User: What surface does this 72-residue minibinder cover on its target, a CBM2 domain-containing protein from Micromonosporaceae?

Target: MTVQPPGPTPTTPAPGGCTVSYLPNSWNNGFTAEVRVRNDGSAVSGWTVGFAFTAGQTVTNAWNATVTQSGGQVTARNAAWNGTIPAGGTVSFGFQGTHGGQNPSPTGFTLNGSGCRAG

Starting binder: SERRAFEEMFRLVRERAGGGVPPAFEAAQNVWENAPNPEAPVRRLIRSNYEAFERLFRENGLSLAMLRALAQ

Co-folded model of the target and the binder:
Amino acid sequence: MTVQPPGPTPTTPAPGGCTVSYLPNSWNNGFTAEVRVRNDGSAVSGWTVGFAFTAGQTVTNAWNATVTQSGGQVTARNAAWNGTIPAGGTVSFGFQGTHGGQNPSPTGFTLNGSGCRAG
Amino acid sequence: SERRAFEEMFRLVRERAGGGVPPAFEAAQNVWENAPNPEAPVRRLIRSNYEAFERLFRENGLSLAMLRALAQ
Repeated sequence: MTVQPPGPTPTTPAPGGCTVSYLPNSWNNGFTAEVRVRNDGSAVSGWTVGFAFTAGQTVTNAWNATVTQSGGQVTARNAAWNGTIPAGGTVSFGFQGTHGGQNPSPTGFTLNGSGCRAG
Repeated sequence: SERRAFEEMFRLVRERAGGGVPPAFEAAQNVWENAPNPEAPVRRLIRSNYEAFERLFRENGLSLAMLRALAQ
């Protein structure tokens, strides 16, 4: 008897079903940013958005999310009222922060651990 | 002018709110004071946070028609 090979098993998850737009407004030592997230997958209940700053930026206040930061890594968790994102739906949050003269956009945006594409 | 309308909003909130403003309003103040061409970014903050701005306006007796006009 021959053993049929199993079908291919994904070994690396595809980039997640999410698209992110990052909209900063910067001045000498500070900035604001809006983050817009489209859920391109199944509906989610409760969301966490992660991303990394690369130039020493610091979040100082936020809205429509609870934001925490460890070094360059930032985690934004849904507010009490915006945790559900239907399939194809969007959510946004924003923050202000400081920088030391360089304010490049963050890298590595994720929605609930799955990588997002740039929007 | 459009600029004068935003200036009026910031003046009235400074006079009436007693220091309690939501984070998105604080960000709008910083954009207004520091960024070039701040009208569009402030309008985006208003549009993206409309319920917080509406609550601030109601709590401080500011015109909701003014808020609608600023968000256009």

Model: It covers a face made mostly of strands, where the target's W27 and W63 lie among polar residues such as N25, T32, E34, N61 and Q96. Binder helix 2 reaches both tryptophans, and helix 3 also rests against W63. All structures and binding effects here are computed predictions, not measurements. Each step makes swaps in the parent, the best binder so far.

User: Does N to D at position 30, with R to K at position 44, raise, lower or preserve binding?

Model: It lowers predicted binding, so the parent stays. In binder helix 2, D30 keeps the asparagine's packing against target W27 and its hydrogen bond to target Q96. In helix 3, R44 only grazes target E34 and R36, whereas K44 lies against E34 with its positive charge near R36. Binder P23 also loses target W63, and binder E26 its bond to target Q96. Repulsion may contribute, but neither swap is isolated.

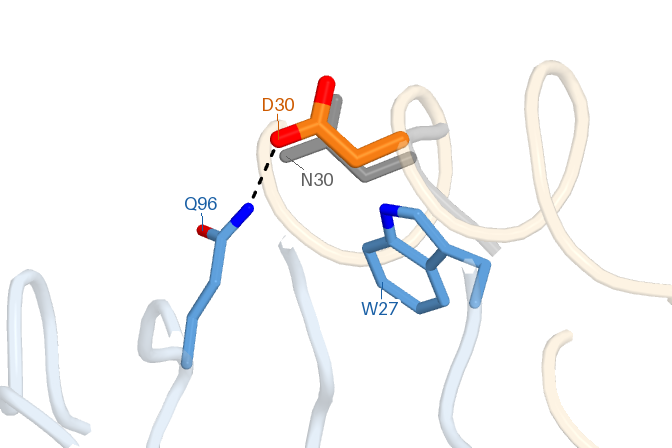
N to D at position 30 beside target W27 and Q96, with the old side chain gray, the new one orange and target residues blue. Only one of the repeated predictions is pictured each time, with dashes for its possible hydrogen bonds; the text follows the consensus of the predictions, so the two can differ.

User: Which way does binding move with P to L at position 23 and S to H at position 48?

Model: Sharply downward, by prediction. In the parent, P23 in helix 2 rests on target N61 and W63, and S48 in helix 3 hydrogen-bonds to target E34. The variant cannot be placed reliably, so crowding by the larger side chains is only a guess.

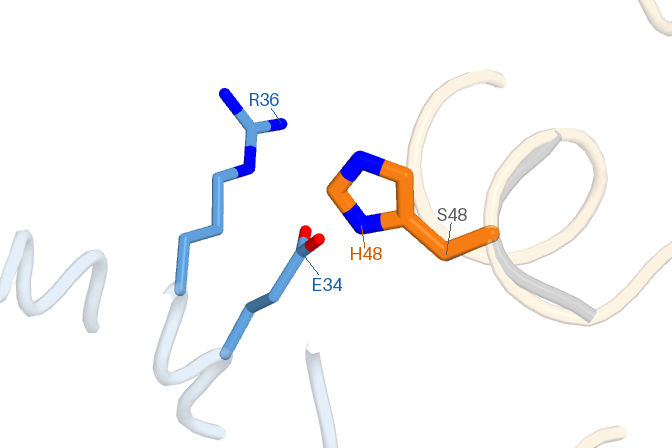
S to H at position 48, overlaid on the parent's pose, near target E34 and R36.

User: Is binding worse or better with P to A at position 23 and N to E at position 49?

Model: Far worse in the prediction. The parent's N49, in helix 3, lies against target W63 and hydrogen-bonds to target N64. Glutamate adds length and charge there, while alanine removes the binder's proline ring. Either could disturb the fit around W63, but there is no dependable pose to check.

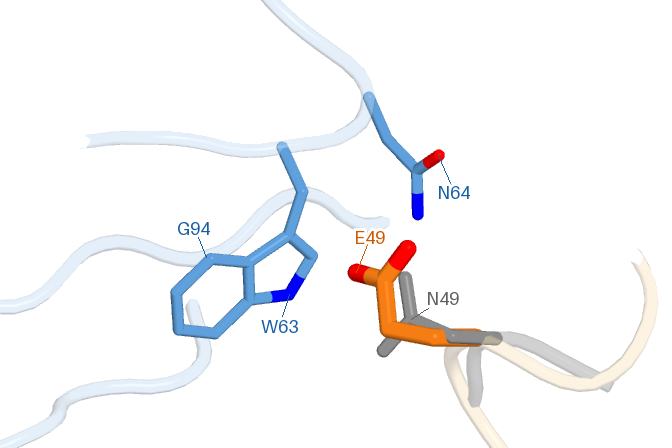
N to E at position 49, overlaid on the parent's pose, near target W63, N64 and G94.

User: How do E to S at position 26 and V to M at position 31 change affinity?

Model: They raise predicted affinity, and this variant becomes the parent. Both sit in helix 2. Binder S26 keeps glutamate's hydrogen bond to target Q96 but gives up the one to N61. Binder M31 keeps valine's packing against target W27 and T32 and also reaches N25. Elsewhere, binder R44 gains a salt bridge to target E34, though it nears the like-charged R36. Methionine's reach plausibly helps, but the credit belongs to the pair.

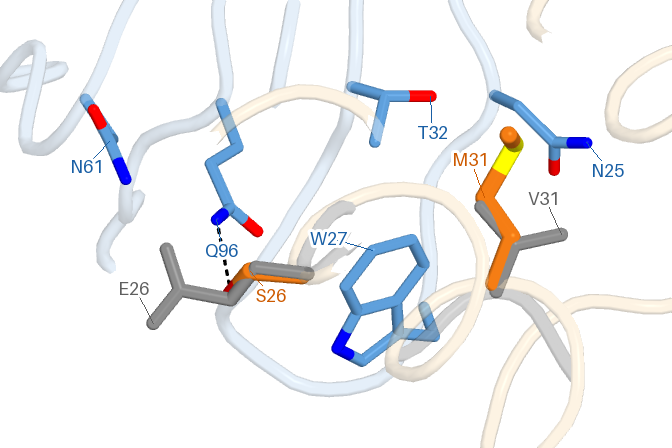
V to M at position 31 and E to S at position 26, with target N25, W27, T32, N61 and Q96.

User: Does the binder hold on more tightly with P to Q at position 23 and S to H at position 48?

Model: Seemingly not; its modelled grip loosens greatly. Binder Q23 still meets target N61 and W63, and binder H48 still bonds to target E34. Binder N49 loses its packing against target W63, and binder R44 moves away from target R36. These modest changes do not explain so large a drop.

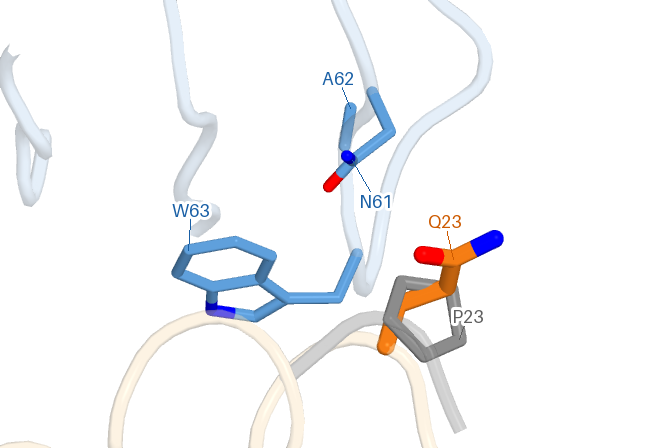
P to Q at position 23 beside target N61, A62 and W63.

User: What is the verdict on P to T at position 23 with A to T at position 27?

Model: Strongly unfavourable; predicted binding falls steeply. The parent's A27, in helix 2, nestles against target W63 and Q96, a turn from binder P23. A branched threonine may not fit there, but the proline is lost too, and the variant has no trustworthy placement.

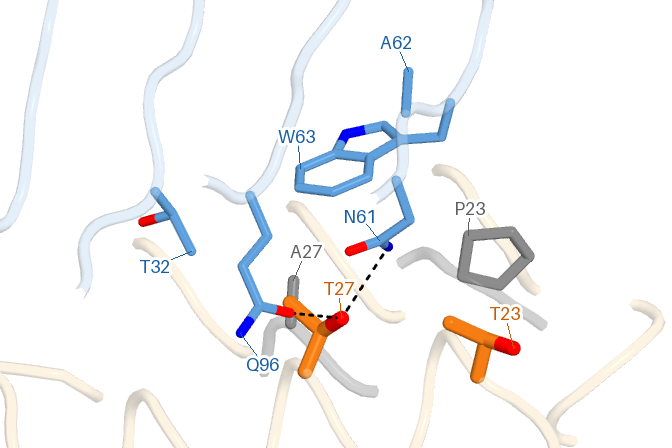
A to T at position 27 and P to T at position 23, with target T32, N61, W63 and Q96.

User: Do E to P at position 51 and Q to A at position 72 raise, lower or preserve binding?

Model: They roughly preserve predicted binding, and neither is kept. Binder positions 51, in helix 3, and 72, at the chain's end, make no lasting target contact before or after. Binder S48 loses its hydrogen bond to target E34 at little apparent cost.

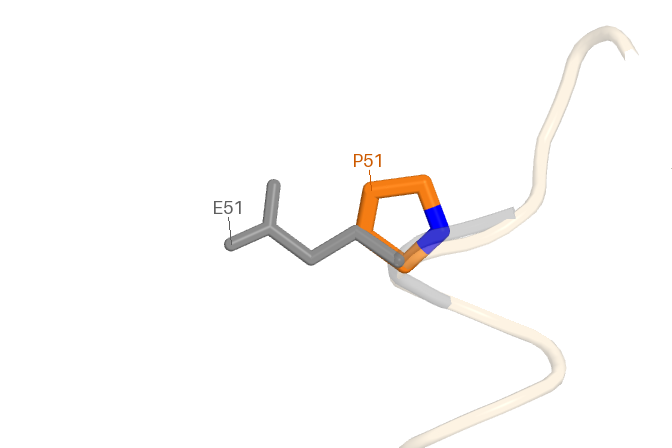
E to P at position 51, with no target residue near enough to draw.

User: In which direction does binding go with P to A at position 41 and E to P at position 51?

Model: No clear change is predicted, so the parent stays. Binder position 41, in helix 3, only brushes target N25 as either proline or alanine, and position 51 remains out of contact. The bond from binder S48 to target E34 disappears again, suggesting it is dispensable.

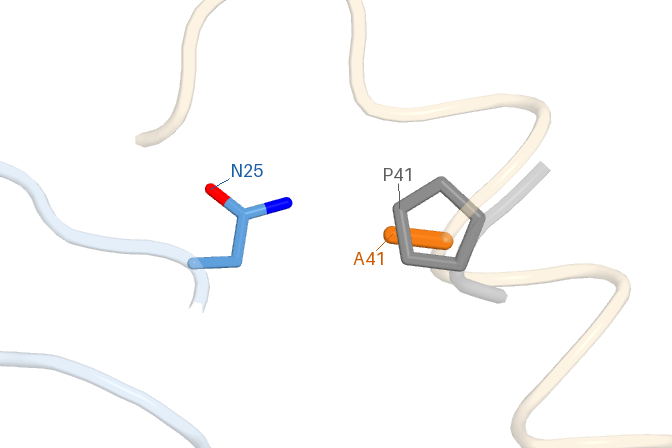
P to A at position 41 near target N25.

User: Is binding better or worse with M to F at position 9 and A to V at position 27?

Model: Much worse, as computed, with no reliable pose. The parent's M9, in helix 1, has no stable target contact, while its A27 sits against target W63 and Q96. Crowding by valine is the likelier cause, though phenylalanine could disturb the binder's own fold.

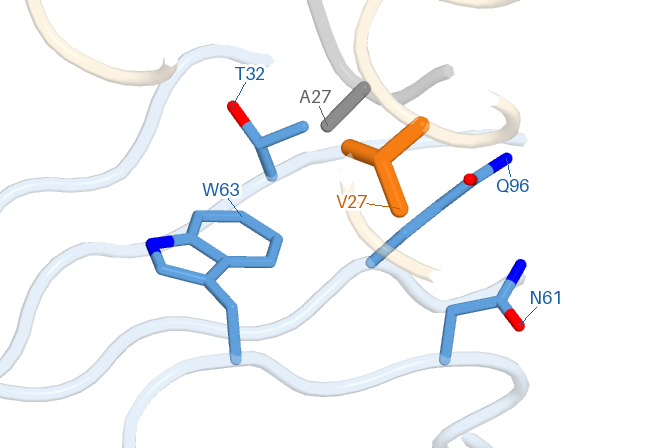
A to V at position 27 among target T32, N61, W63 and Q96.

User: What do A to I at position 35 and P to A at position 41 do to affinity?

Model: They are expected to raise it, and both carry forward. In the binder's loop after helix 2, A35 touches target W27, whereas I35 spans W27 and N25. Binder A41 still only skims target N25. The gain comes despite binder M31 leaving target W27 and binder R44 losing its salt bridge. Since A41 was part of a neutral pair earlier, isoleucine's larger nonpolar surface is the likelier source.

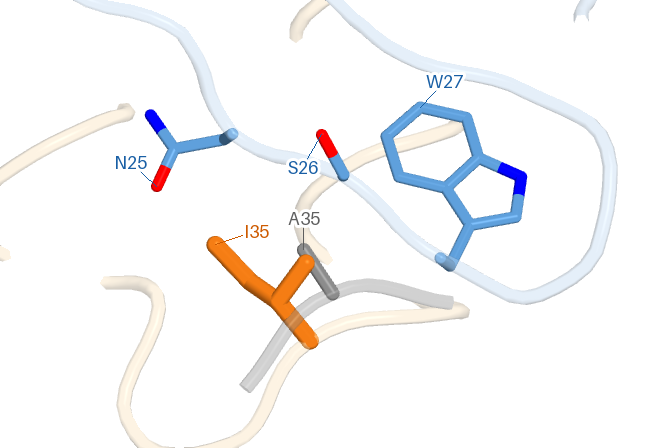
A to I at position 35 beside target N25, S26 and W27.

User: Does A to I at position 52 give a tighter hold?

Model: Seemingly yes; the predicted hold tightens, making this the parent. Alanine at this helix 3 position has no lasting target contact, but isoleucine reaches target W63. Binder S48 also gains a hydrogen bond to target R36, and binder N49 one to target W63. Covering more of the tryptophan's broad ring with a nonpolar side chain probably helps, and may settle the neighbouring polar groups.

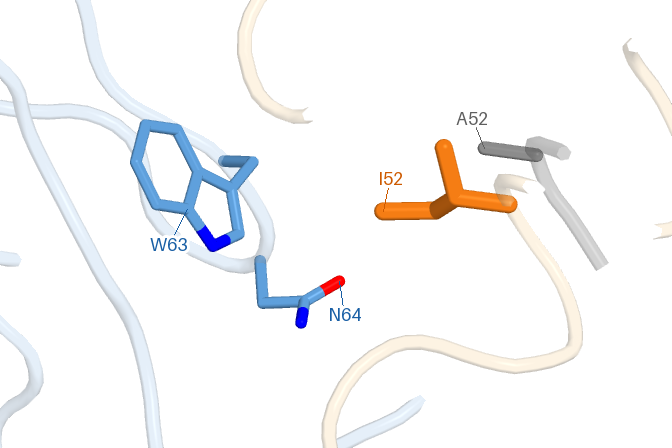
A to I at position 52 with target W63 and N64.

User: What verdict would you give N to I at position 30?

Model: Very unfavourable; computed binding drops a long way. Binder I30 touches target W27 and Q96, but its side chain cannot make asparagine's hydrogen bond to Q96. Binder S26 and A27 also lose Q96, and binder I52 loses target W63, although binder M31 regains target W27. The asparagine seems to anchor a polar cluster that packing alone cannot replace.

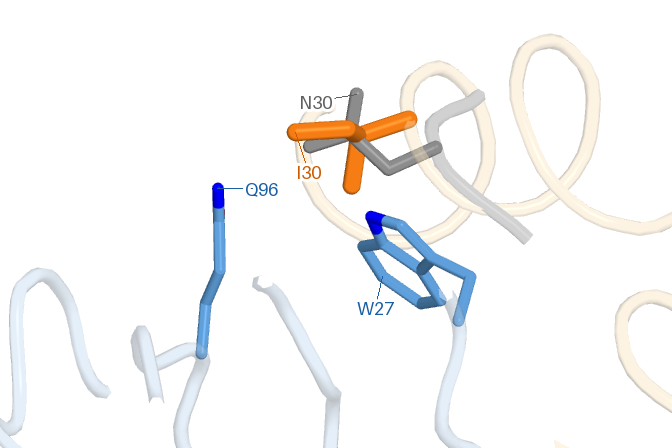
N to I at position 30 beside target W27 and Q96.

User: Does N to F at position 30, with I to V at position 52, raise, lower or preserve binding?

Model: It lowers predicted binding greatly, and the variant's placement is uncertain. Phenylalanine cannot supply the parent's side-chain bond to target Q96, and valine has less reach toward target W63. The previous step casts suspicion on position 30, but both swaps may contribute.

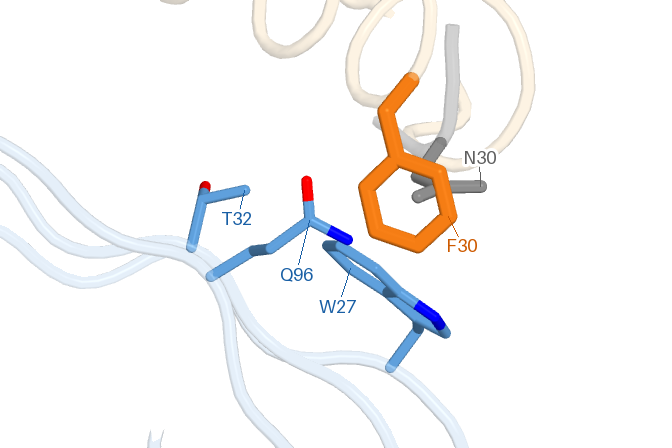
N to F at position 30 with target W27, T32 and Q96.

User: Which way does binding shift with L to M at position 45 and S to V at position 48?

Model: Neither way appreciably, by prediction, so the parent stands. In helix 3, M45 lies against target W63 as leucine does. Binder V48 gives up serine's hydrogen bonds to target E34 and R36, merely grazing them and S92. Those bonds may be worth little, unless methionine offsets their loss.

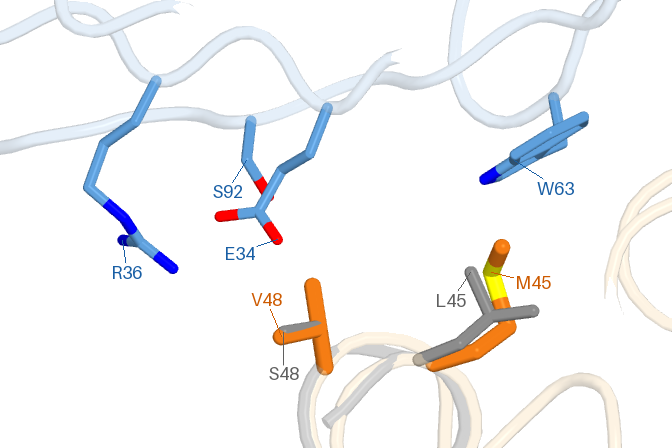
S to V at position 48 and L to M at position 45, with target E34, R36, W63 and S92.

User: Is binding worse or better with A to M at position 24?

Model: Worse, as modelled. This helix 2 position touches target W63 with either side chain, but with methionine, binder N49 loses its hydrogen bond to W63 and binder I52 its packing there. The extra bulk may push helix 3 away from the ring.

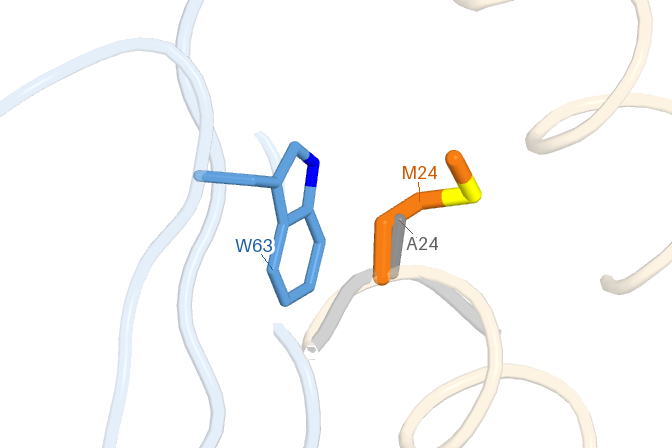
A to M at position 24 beside target W63.

User: How does A to V at position 27, on its own, change affinity?

Model: It lowers predicted affinity sharply, leaving no credible pose. This swap is therefore damaging even without the change at position 9. Binder A27 apparently fills a space against target W63 and Q96 too tight for a branched side chain, which also fits the threonine variant.

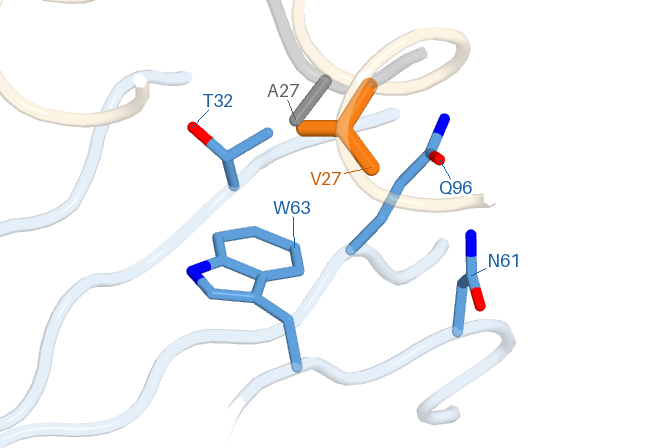
A to V at position 27, with target T32, N61, W63 and Q96.

User: Which design comes out best, and what does this target want from a binder?

Model: The best carries E to S at position 26, V to M at position 31, A to I at position 35, P to A at position 41 and A to I at position 52. Its predicted binding is far better than the starting binder's, and its interface is modelled with confidence.

Final binder: SERRAFEEMFRLVRERAGGGVPPAFSAAQNMWENIPNPEAAVRRLIRSNYEIFERLFRENGLSLAMLRALAQ

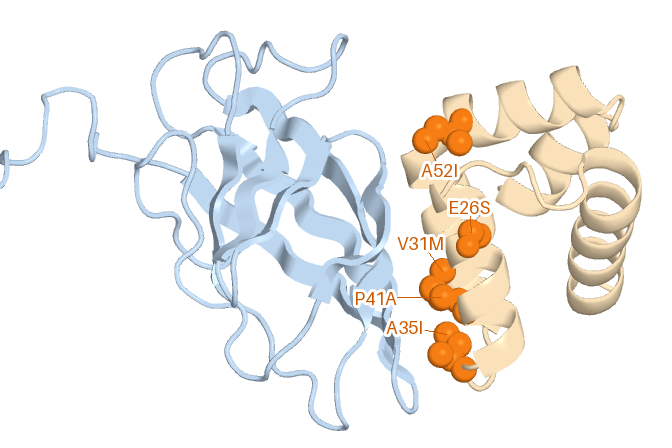
The final complex, with the target pale blue, the binder pale orange and side chains that differ from the start as orange spheres.

The predictions favor close cover of both target tryptophans. Around target W63, that means small alanines at binder positions 24 and 27, larger nonpolar side chains at 45 and 52, and binder N49 hydrogen-bonding to target W63 and N64. Around target W27, they favor binder N30, N34 and I35 against the ring, with binder M31 on neighbouring target N25 and T32. Between the rings, target Q96 is best served by hydrogen-bonding partners, here binder S26 and N30.

They argue against added bulk at binder positions 24 and 27 and nonpolar replacements at 30. Binder P23, against target N61, is safest kept, since every variant replacing it fares far worse, though each also carries a second swap. Histidine at binder position 48 is suspect with the same caveat, while the hydrogen bonds that serine makes there appear less important than the fit around the target's tryptophans and Q96.